# Reading an Antibody Interface: Pinch from Entamoeba

## The starting design

The target is Pinch, putative, from Entamoeba; the sequence shown may be one domain of it. PINCH proteins belong to the LIM-domain family, whose folds are held together by bound zinc.

Target sequence: MSEEVCYVCKKPFEDDEDPIEIMKGKYLVHEDCFVCAECGEPLEKYFMKDKKLMCKSCACPKCKVCGEAIEGKIIRVEEDRYHPDCFKCPECGTVIGTNDYKIRDGKVLCMACADKQ

The binder is an antibody Fv, a VH domain paired with a VL domain.

Starting design: VH: DVQLQESGPSLVKPSQTLSLTCSVTGDSARVPILSWIRKFPGNRLEYMGYVGPRDVTFYNPSLKSRISITRDTSKNQYYLDLNSVTTEDTATYYCANGRIGYWGQGTLVTVSA VL: DIVLTQSPATLSVTPGNSVSLSCRASQSIKDHLHWYQQKSHESPRLLIKYASDRESGIPSRFSGSGSGTDFTLSINSVETEDFGMYFCQQSKDLLVTFGGGTKLEIK

Computed backbone of the complex, before any changes:
């Protein structure tokens, strides 16, 4: 007899149920509870946001440049979010990525362009 | 896509139970989390609660003694029961897919003698 | 309960001009703030989720910003189809709450 419960509904598992493991086995979820906590979309790939199971659409911000969800490393500039490969200097076109940059008059500049001012 | 349609009586007398149905149609026709929200005269919105997987419910504490949200997955229908209504329960009632997402068209329920 | 205060209650604007609508939370809700539009005789439509993520099919003139307690919905170059009610919603708590709404009307 297990005292483990579903992360979502907090109810125990029956003997014939195969729970879904999340967080490398730290938590268990009923198959039918494996849904986005916000929109209810059934999950294949899941994300954790503020301890909630979520779908990509609810959990992942969209890149300002390409409009696609950012699942990995995020470049954050004020309220905007970027993929590293999409984060480019508008003056020279160099991919800034995770490198240093400066903001001047609301404009992002790579260090090389910022130093020329 | 999933479509939501509220139905039920448009007039309910005080002290009675308001009973509404949300019917779900469309591709796959599954709504794992179904919410009820109401809009009072004057545009105030109140989240009433939801029913989710394994029939787990959450109810707004202000309504907890009066509200029941249930479902019949074989019919793709969800139900709202609100007991002991007063004229202050007059509102447009909506069901919605998820805690955020798409809402039905709404149905006006007037509570009047 | 988390209280959301929207201002102004009514905003009169000439089409073509830009406007900003405010939503302020009584406590931090991080980015769990969503914006809906409701036109006359229609159900609310989700415009922006998680403060700034525009929903599919929503015109680019709509944008959202903010985090914590102060949030803004901006409409750049308002069109006649944009008039109606706008509500903010938080989902940080299990108990979802809404702002009182801002009516956007023609000047």
């Amino acid at each position: 007899m297990s005292e483990e419960v579903c992360y979502v509904c907090k109810k125990p598992f029956e003997d014939d149920e195969d729970p879904i493991e999340i967080m490398k086995g730290k938590y268990l979820v009923h198959e039918d509870c494996f849904v986005c906590a916000e929109c209810g979309e059934p999950l294949e790939k899941y994300f954790m946001k503020d301890k909630k199971l979520m779908c990509k659409s609810c959990a992942c911000p969209k890149c300002k440049v390409c409009g696609e969800a950012i699942e990995g490393k995020i470049i954050r500039v004020e309220e905007d979010r970027y993929h590293p490969d999409c984060f480019k200097c508008p003056e020279c076109g160099t991919v800034i990525g995770t490198n240093d940059y400066k903001i001047r008059d609301g404009k992002v500049l790579c260090m090389a362009c910022a130093d020329k001012q | 896509d999933v479509q939501l349609q509220e139905s039920g009586p448009s007039l309910v007398k005080p002290s009675q139970t308001l009973s509404l149905t949300c019917s779900v149609t469309g591709d796959s026709a599954r709504v794992p989390i179904l919410s009820w929200i109401r809009k009072f005269p004057g545009n105030r919105l109140e989240y009433m609660g939801y029913v989710g997987p394994r029939d787990v419910t959450f109810y707004n504490p202000s309504l907890k003694s009066r509200i029941s949200i249930t479902r019949d997955t074989s019919k793709n229908q969800y139900y709202l029961d609100l007991n002991s209504v007063t004229t202050e329960d007059t509102a447009t009632y909506y069901c919605a897919n998820g805690r955020i997402g798409y809402w039905g068209q709404g149905t006006l329920v007037t509570v009047s003698a | 309960d988390i209280v959301l205060t929207q201002s102004p209650a009514t905003l009169s604007v000439t089409p073509g001009n830009s406007v900003s609508l405010s939503c302020r939370a009584s406590q931090s809700i991080k980015d769990h703030l969503h914006w809906y539009q409701q036109k006359s005789h229609e159900s609310p439509r989700l415009l922006i989720k998680y403060a700034s993520d525009r929903e599919s099919g929503i015109p680019s003139r709509f944008s959202g910003s903010g985090s914590g307690t102060d949030f803004t919905l901006s409409i750049n170059s308002v069109e006649t189809e944009d008039f109606g009610m706008y509500f903010c919603q938080q989902s940080k708590d299990l108990l979802v709450t809404f702002g009182g709404g801002t009516k956007l009307e023609i000047k």

Numbering runs sequentially along each chain. Binder residues always carry the label VH or VL; residues without it belong to the target. Every structure and every verdict on binding here is computed from modelled complexes; nothing has been measured.

In the model, the two domains share the stretch around Glu38. VH Arg99 forms a salt bridge with it, and VH Arg99 and VH Ile100 pair with its backbone through their own. VH Arg54 reaches Glu17 and Asp32. On the other side, VL Lys30 pairs with Asp50, VL Lys49 hydrogen-bonds to Ser57, and VL Tyr50 covers Glu38, Lys49, Met54 and Cys58. Each candidate below is compared with the best design so far, called the baseline.

## VL S91Y

VL Ser91, in CDR-L3, hydrogen-bonds to Glu38, and its backbone bonds to Lys52. The mutation replaces this small residue with a large aromatic one.

The complex between the target and the S91Y variant is predicted to bind far less tightly than the baseline, which stands. The model cannot place VL Tyr91 with any confidence. Probably the ring is too large for a spot that serine fills.

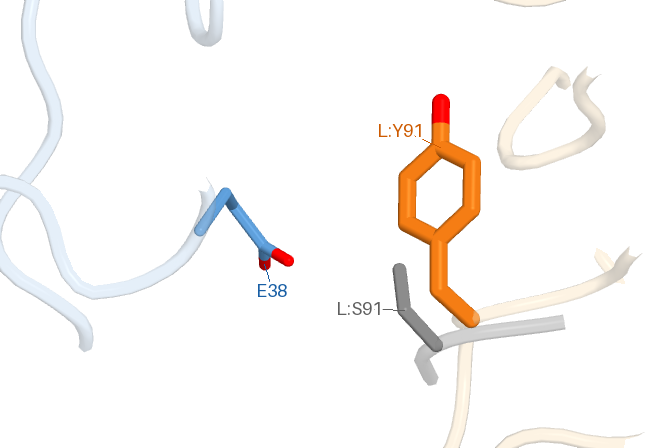
Close-up of VL S91Y near Glu38, with the old side chain in gray, the new one in orange and the target's residue in blue. Only one of the repeated predictions is pictured each time, with dashes for its possible hydrogen bonds; the text follows the consensus of the predictions, so the two can differ.

## VH G98F

VH Gly98, in CDR-H3, makes only slight contact with Glu38 and Cys39. Phenylalanine adds a bulky ring.

The predicted outcome of G98F for engagement of the target is a loss, and the baseline is kept. VH Phe98 itself touches more, lying against Ala37, Glu38, Cys39 and Gly40. But VH Ile33 loses its packing on Ala37 and Gly40, and VH Arg54 its packing on Asp32, so the ring's bulk may cost more nearby than it earns.

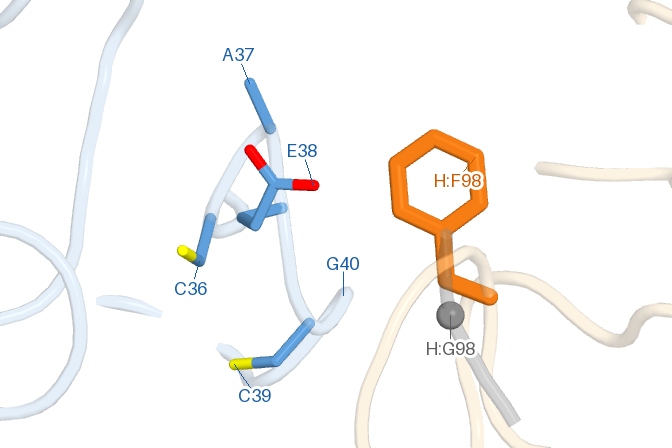
Close-up of VH G98F with Cys36, Ala37, Glu38, Cys39 and Gly40.

## VH N97Q

VH Asn97, also in CDR-H3, grazes Cys39. Glutamine keeps the amide and lengthens the side chain.

N97Q yields a binder that, by prediction, grips the target about as firmly as the baseline, which is retained. VH Gln97 makes equally light contact, now with Cys39 and Glu41. A similar polar group at the edge of the interface plausibly changes little.

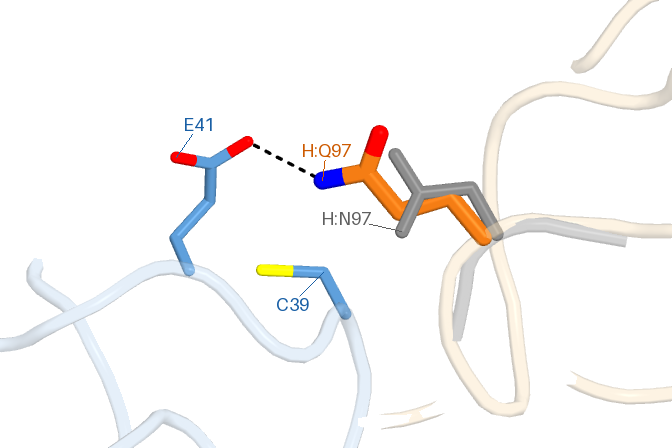
Close-up of VH N97Q with Cys39 and Glu41.

## VH I100Y

VH Ile100, in CDR-H3, packs on Glu38 and shares a backbone-to-backbone hydrogen bond with it. Tyrosine is larger, aromatic and partly polar.

Should I100Y be made, recognition of the target is expected to deteriorate badly; the baseline stays. VH Tyr100 packs on Glu38, Cys39 and Cys58, but the backbone bond is gone, and VL Lys49 loses its packing on Ser57. The larger side chain probably disturbs the loop's fit.

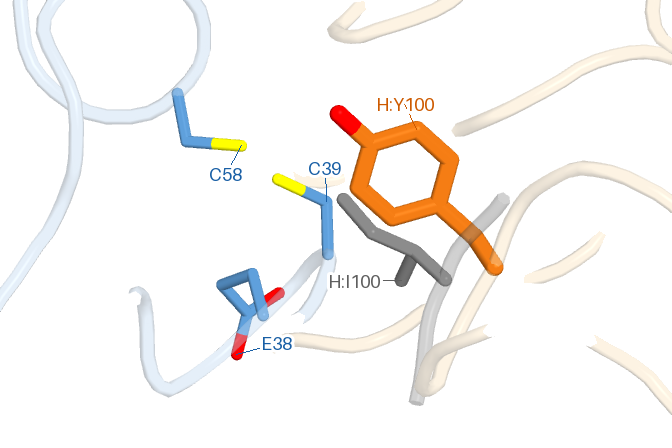
Close-up of VH I100Y with Glu38, Cys39 and Cys58.

## VL Y50I

VL Tyr50, in CDR-L2, hydrogen-bonds to Glu38 and packs on Glu38, Lys49, Met54 and Cys58. Isoleucine is smaller and has no hydroxyl.

The complex between the target and the Y50I variant is predicted to bind more tightly than the baseline, so VL Ile50 is carried forward. It touches only Glu38 and Cys58, while VL His32 gains packing on the target's Lys49. Fewer contacts do not explain the gain; a purely nonpolar side chain may simply suit this patch better.

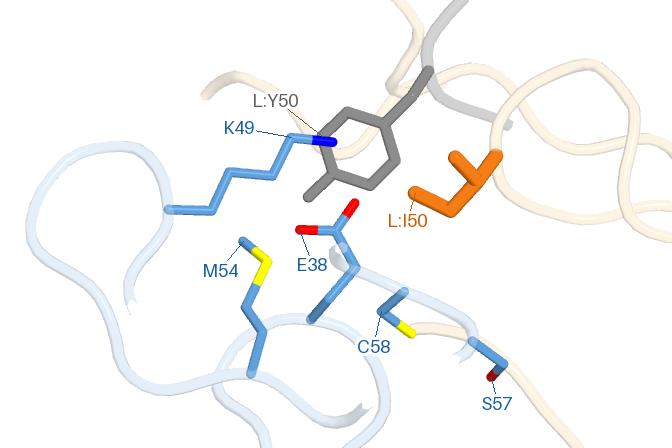
Close-up of VL Y50I with Glu38, Lys49, Met54, Ser57 and Cys58.

## VH I33L

VH Ile33, in CDR-H1, lightly touches Val35, Cys36 and Gly40. Leucine is an isomer of the same size.

The predicted outcome of I33L for engagement of the target is essentially no change, and the baseline remains. VH Leu33 grazes only Gly40. VH Arg99 gains a hydrogen bond to the backbone of Glu38, while VL His32 loses its contacts with Lys49 and Asp50. Similar size and greasiness probably make the two residues interchangeable.

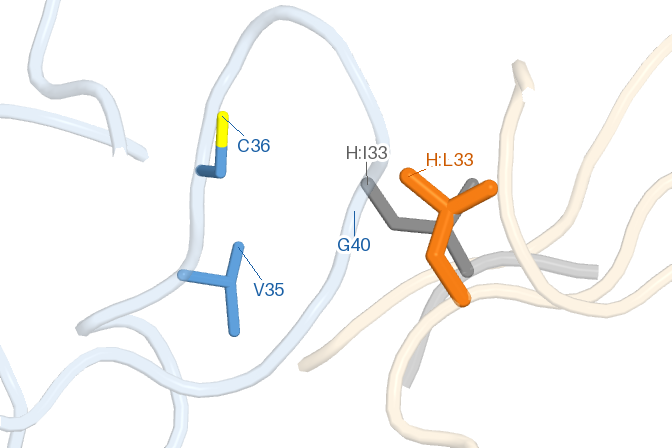
Close-up of VH I33L with Val35, Cys36 and Gly40.

## VL K49V

VL Lys49, a framework residue, hydrogen-bonds to Ser57 and packs on Ser57 and Cys58. Valine is shorter, uncharged and nonpolar.

K49V yields a binder that, by prediction, grips the target far less firmly than the baseline, which holds. VL Val49 only skims Ser57. It cannot form the lysine's hydrogen bond, a likely part of the loss.

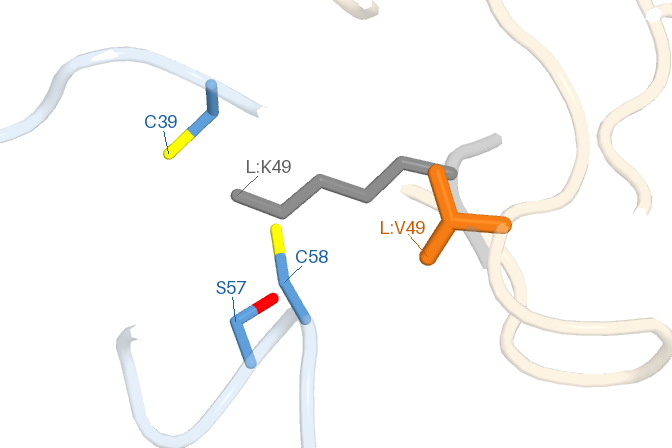
Close-up of VL K49V with Cys39, Ser57 and Cys58.

## VH P53R with VL H34F

Two mutations come together. VH Pro53, in CDR-H2, packs on Asp32 and Cys33; VL His34, in CDR-L1, hydrogen-bonds to Glu38.

Should P53R and H34F be made together, recognition of the target is expected to deteriorate severely; neither is kept. Neither new side chain is placed reliably. Phenylalanine cannot replace the histidine's hydrogen bond, but the pair does not show which mutation does the harm.

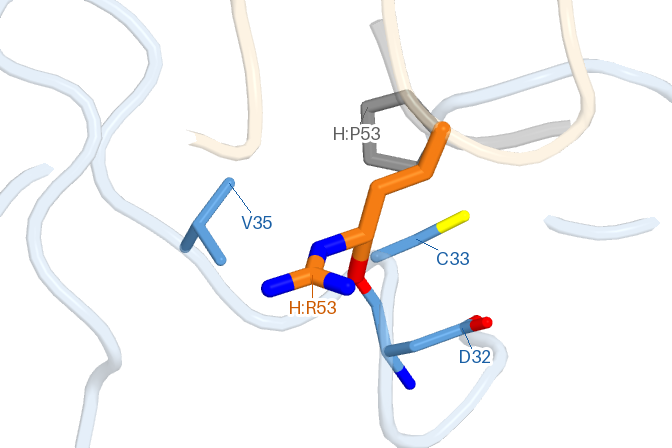
Close-up of VH P53R with Asp32, Cys33 and Val35.

## VH G98Q with VH I100V

Both mutations lie in CDR-H3. VH Gly98 grazes Cys39, and VH Ile100 packs on Glu38 and Cys39.

The complex between the target and the G98Q, I100V variant is predicted to bind far less tightly than the baseline, which is unchanged. VH Gln98 gains packing on Cys39, Gly40 and Glu41, but VH Val100 barely reaches Cys39, and VL Lys49 loses its packing on Ser57 and Cys58. Valine's smaller size may contribute, though the two effects cannot be separated.

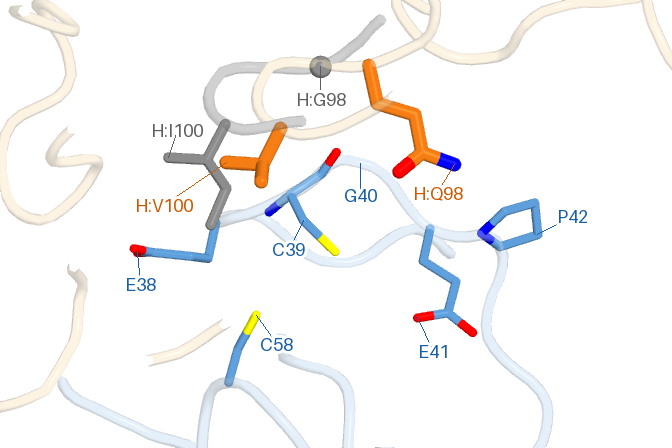
Close-up of VH G98Q and I100V with Glu38, Cys39, Gly40, Glu41, Pro42 and Cys58.

## VH R54K

VH Arg54, in CDR-H2, forms salt bridges with Glu17 and Asp32, packs on Cys9, His30 and Asp32, and bonds to Lys11 through its backbone. Lysine keeps the positive charge.

The predicted outcome of R54K for engagement of the target is about even, so arginine stays in the baseline. VH Lys54 keeps the Glu17 salt bridge, the packing on His30 and the backbone bond, but loses the Asp32 contacts. The retained charge probably does most of the work.

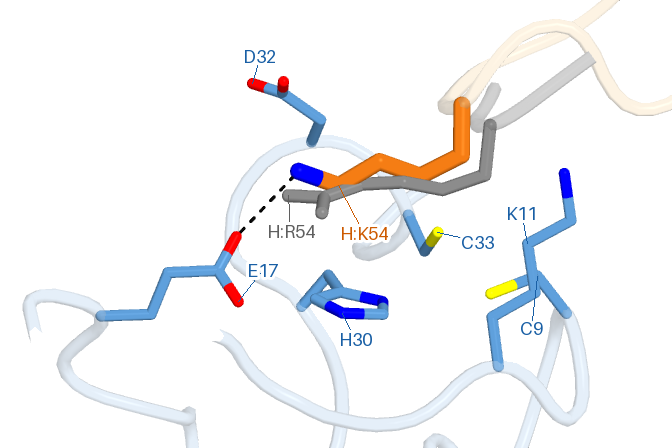
Close-up of VH R54K with Cys9, Lys11, Glu17, His30, Asp32 and Cys33.

## VH R54H

The same VH Arg54, with the same contacts, now becomes histidine, which is shorter and mostly uncharged at neutral pH.

R54H yields a binder that, by prediction, grips the target less firmly than the baseline, which keeps its arginine. VH His54 still packs on His30 and keeps the backbone bond to Lys11, but both salt bridges vanish. Losing the one to Glu17, which lysine preserves, is the likely cause.

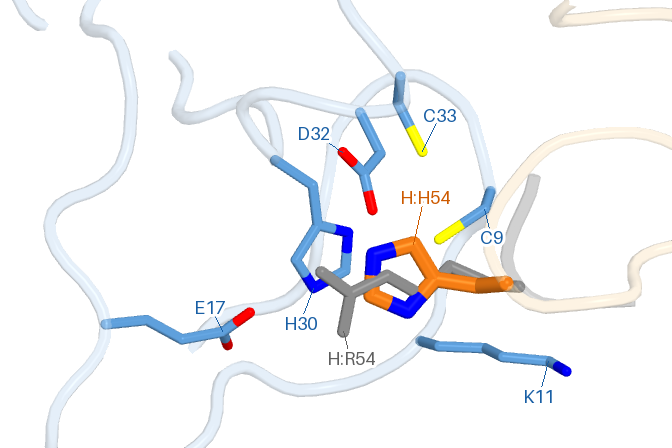
Close-up of VH R54H with Cys9, Lys11, Glu17, His30, Asp32 and Cys33.

## VL K30Y with VL D53M

VL Lys30, in CDR-L1, forms a salt bridge with Asp50. VL Asp53, in CDR-L2, packs on Lys62 and forms a salt bridge with it. Both mutations remove charge.

Should K30Y and D53M be made together, recognition of the target is expected to deteriorate; neither is adopted. VL Tyr30 and VL Met53 still pack on Asp50 and Lys62, but without the salt bridges. That probably matters, though the share of each is unknown.

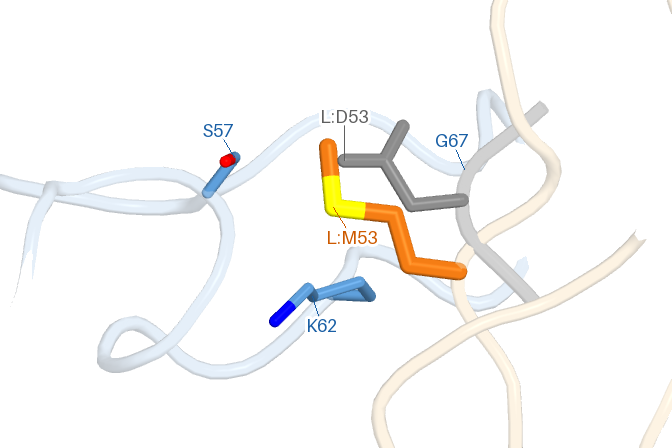
Close-up of VL D53M with Ser57, Lys62 and Gly67.

## VH P32N

VH Pro32, in CDR-H1, packs on Val35 and Pro42. Asparagine brings a polar amide.

The complex between the target and the P32N variant is predicted to bind more tightly than the baseline, so VH Asn32 is carried forward. It packs on Val35 and Gly40 and hydrogen-bonds to the backbone of Gly40, while VH Arg30 gains a salt bridge with Glu41. These new polar contacts plausibly account for the gain.

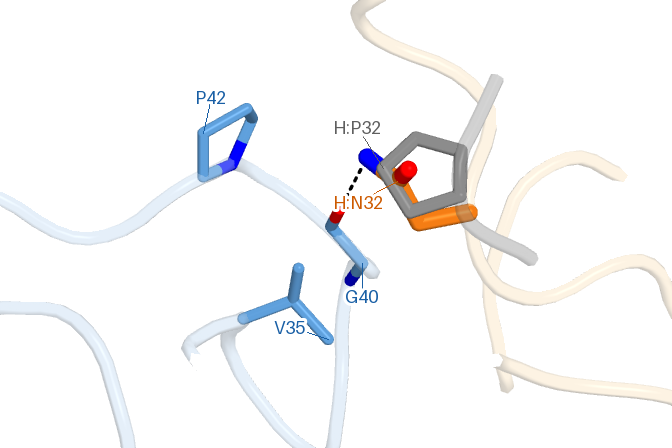
Close-up of VH P32N with Val35, Gly40 and Pro42.

## VH R99G

VH Arg99, in CDR-H3, packs on Glu38, forms a salt bridge with it and pairs with its backbone, though it also lies near the like-charged Lys52. Glycine removes the whole side chain.

The predicted outcome of R99G for engagement of the target is a loss, and the baseline keeps its arginine. VH Gly99 retains only the backbone pairing, so the missing salt bridge is the likely reason.

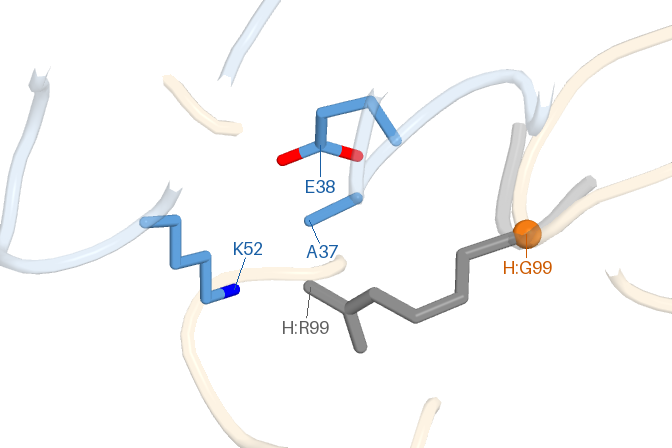
Close-up of VH R99G with Ala37, Glu38 and Lys52.

## VL I50F

VL Ile50, carried in the baseline, packs on Cys58, Cys60 and Pro61. Phenylalanine is larger but also nonpolar.

I50F yields a binder that, by prediction, grips the target about as firmly as the baseline, where isoleucine remains. VL Phe50 shifts to Glu38, Lys49, Met54 and Cys58. Both side chains lack a hydroxyl, which may be why they serve equally well.

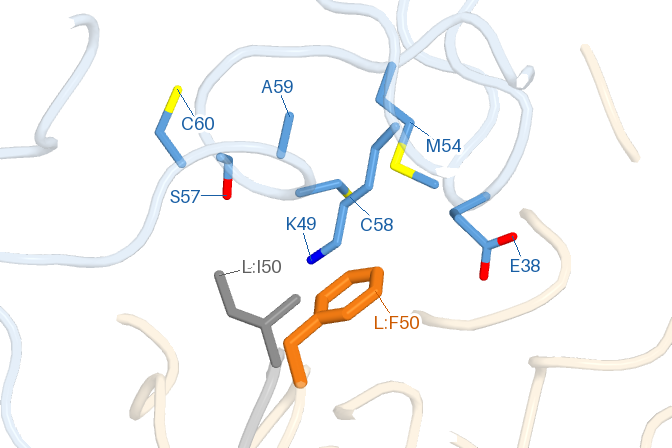
Close-up of VL I50F with Glu38, Lys49, Met54, Ser57, Cys58, Ala59 and Cys60.

## VL H32D with VL L94W

VL His32, in CDR-L1, packs on Lys49 and hydrogen-bonds to Asp50. VL Leu94, in CDR-L3, has no steady contact with the target.

Should H32D and L94W be made together, recognition of the target is expected to improve; both are carried forward. VL Trp94 packs on Ala37 and Lys52, and VL Asp31 moves its salt bridge from Lys49 to Arg76. VL Asp32 sits near the like-charged Asp50, so the tryptophan's broad surface is the likelier help, though the pair leaves this unproven.

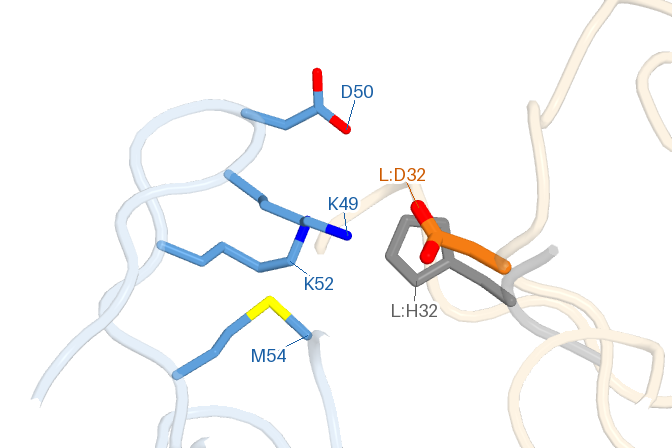
Close-up of VL H32D with Lys49, Asp50, Lys52 and Met54.

## The resulting design

The best design carries VH P32N and VL H32D, Y50I and L94W. It is predicted to bind far more strongly than the starting design.

Final design: VH: DVQLQESGPSLVKPSQTLSLTCSVTGDSARVNILSWIRKFPGNRLEYMGYVGPRDVTFYNPSLKSRISITRDTSKNQYYLDLNSVTTEDTATYYCANGRIGYWGQGTLVTVSA VL: DIVLTQSPATLSVTPGNSVSLSCRASQSIKDDLHWYQQKSHESPRLLIKIASDRESGIPSRFSGSGSGTDFTLSINSVETEDFGMYFCQQSKDWLVTFGGGTKLEIK

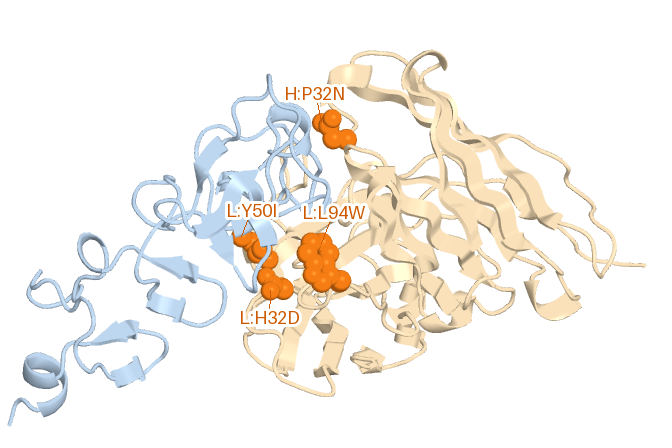
The whole final complex, with the target in pale blue, the binder in pale orange and the side chains that differ from the start as orange spheres.

## What this target wants from a binder

The predictions favor matching the target's charges. VH 54 needs a positive side chain that reaches Glu17: arginine and lysine serve alike, histidine does not. VH 99 favors arginine opposite Glu38, and VL 49 favors lysine beside Ser57. Keeping VL Lys30 and VL Asp53 opposite Asp50 and Lys62 also looks wise, though they were changed only together.

VL 50 favors a nonpolar side chain, isoleucine or phenylalanine, over tyrosine. VH 32 favors asparagine, and VH 33 accepts isoleucine or leucine. VH 97 tolerates asparagine or glutamine. Tryptophan at VL 94 is promising, but was tested only alongside VL H32D.

The main thing to avoid is bulk in tight places: tyrosine at VL 91 or VH 100, and phenylalanine at VH 98. New contacts there did not rescue the predicted binding, so a mutation should be judged by what its neighbors lose as well as by what it touches.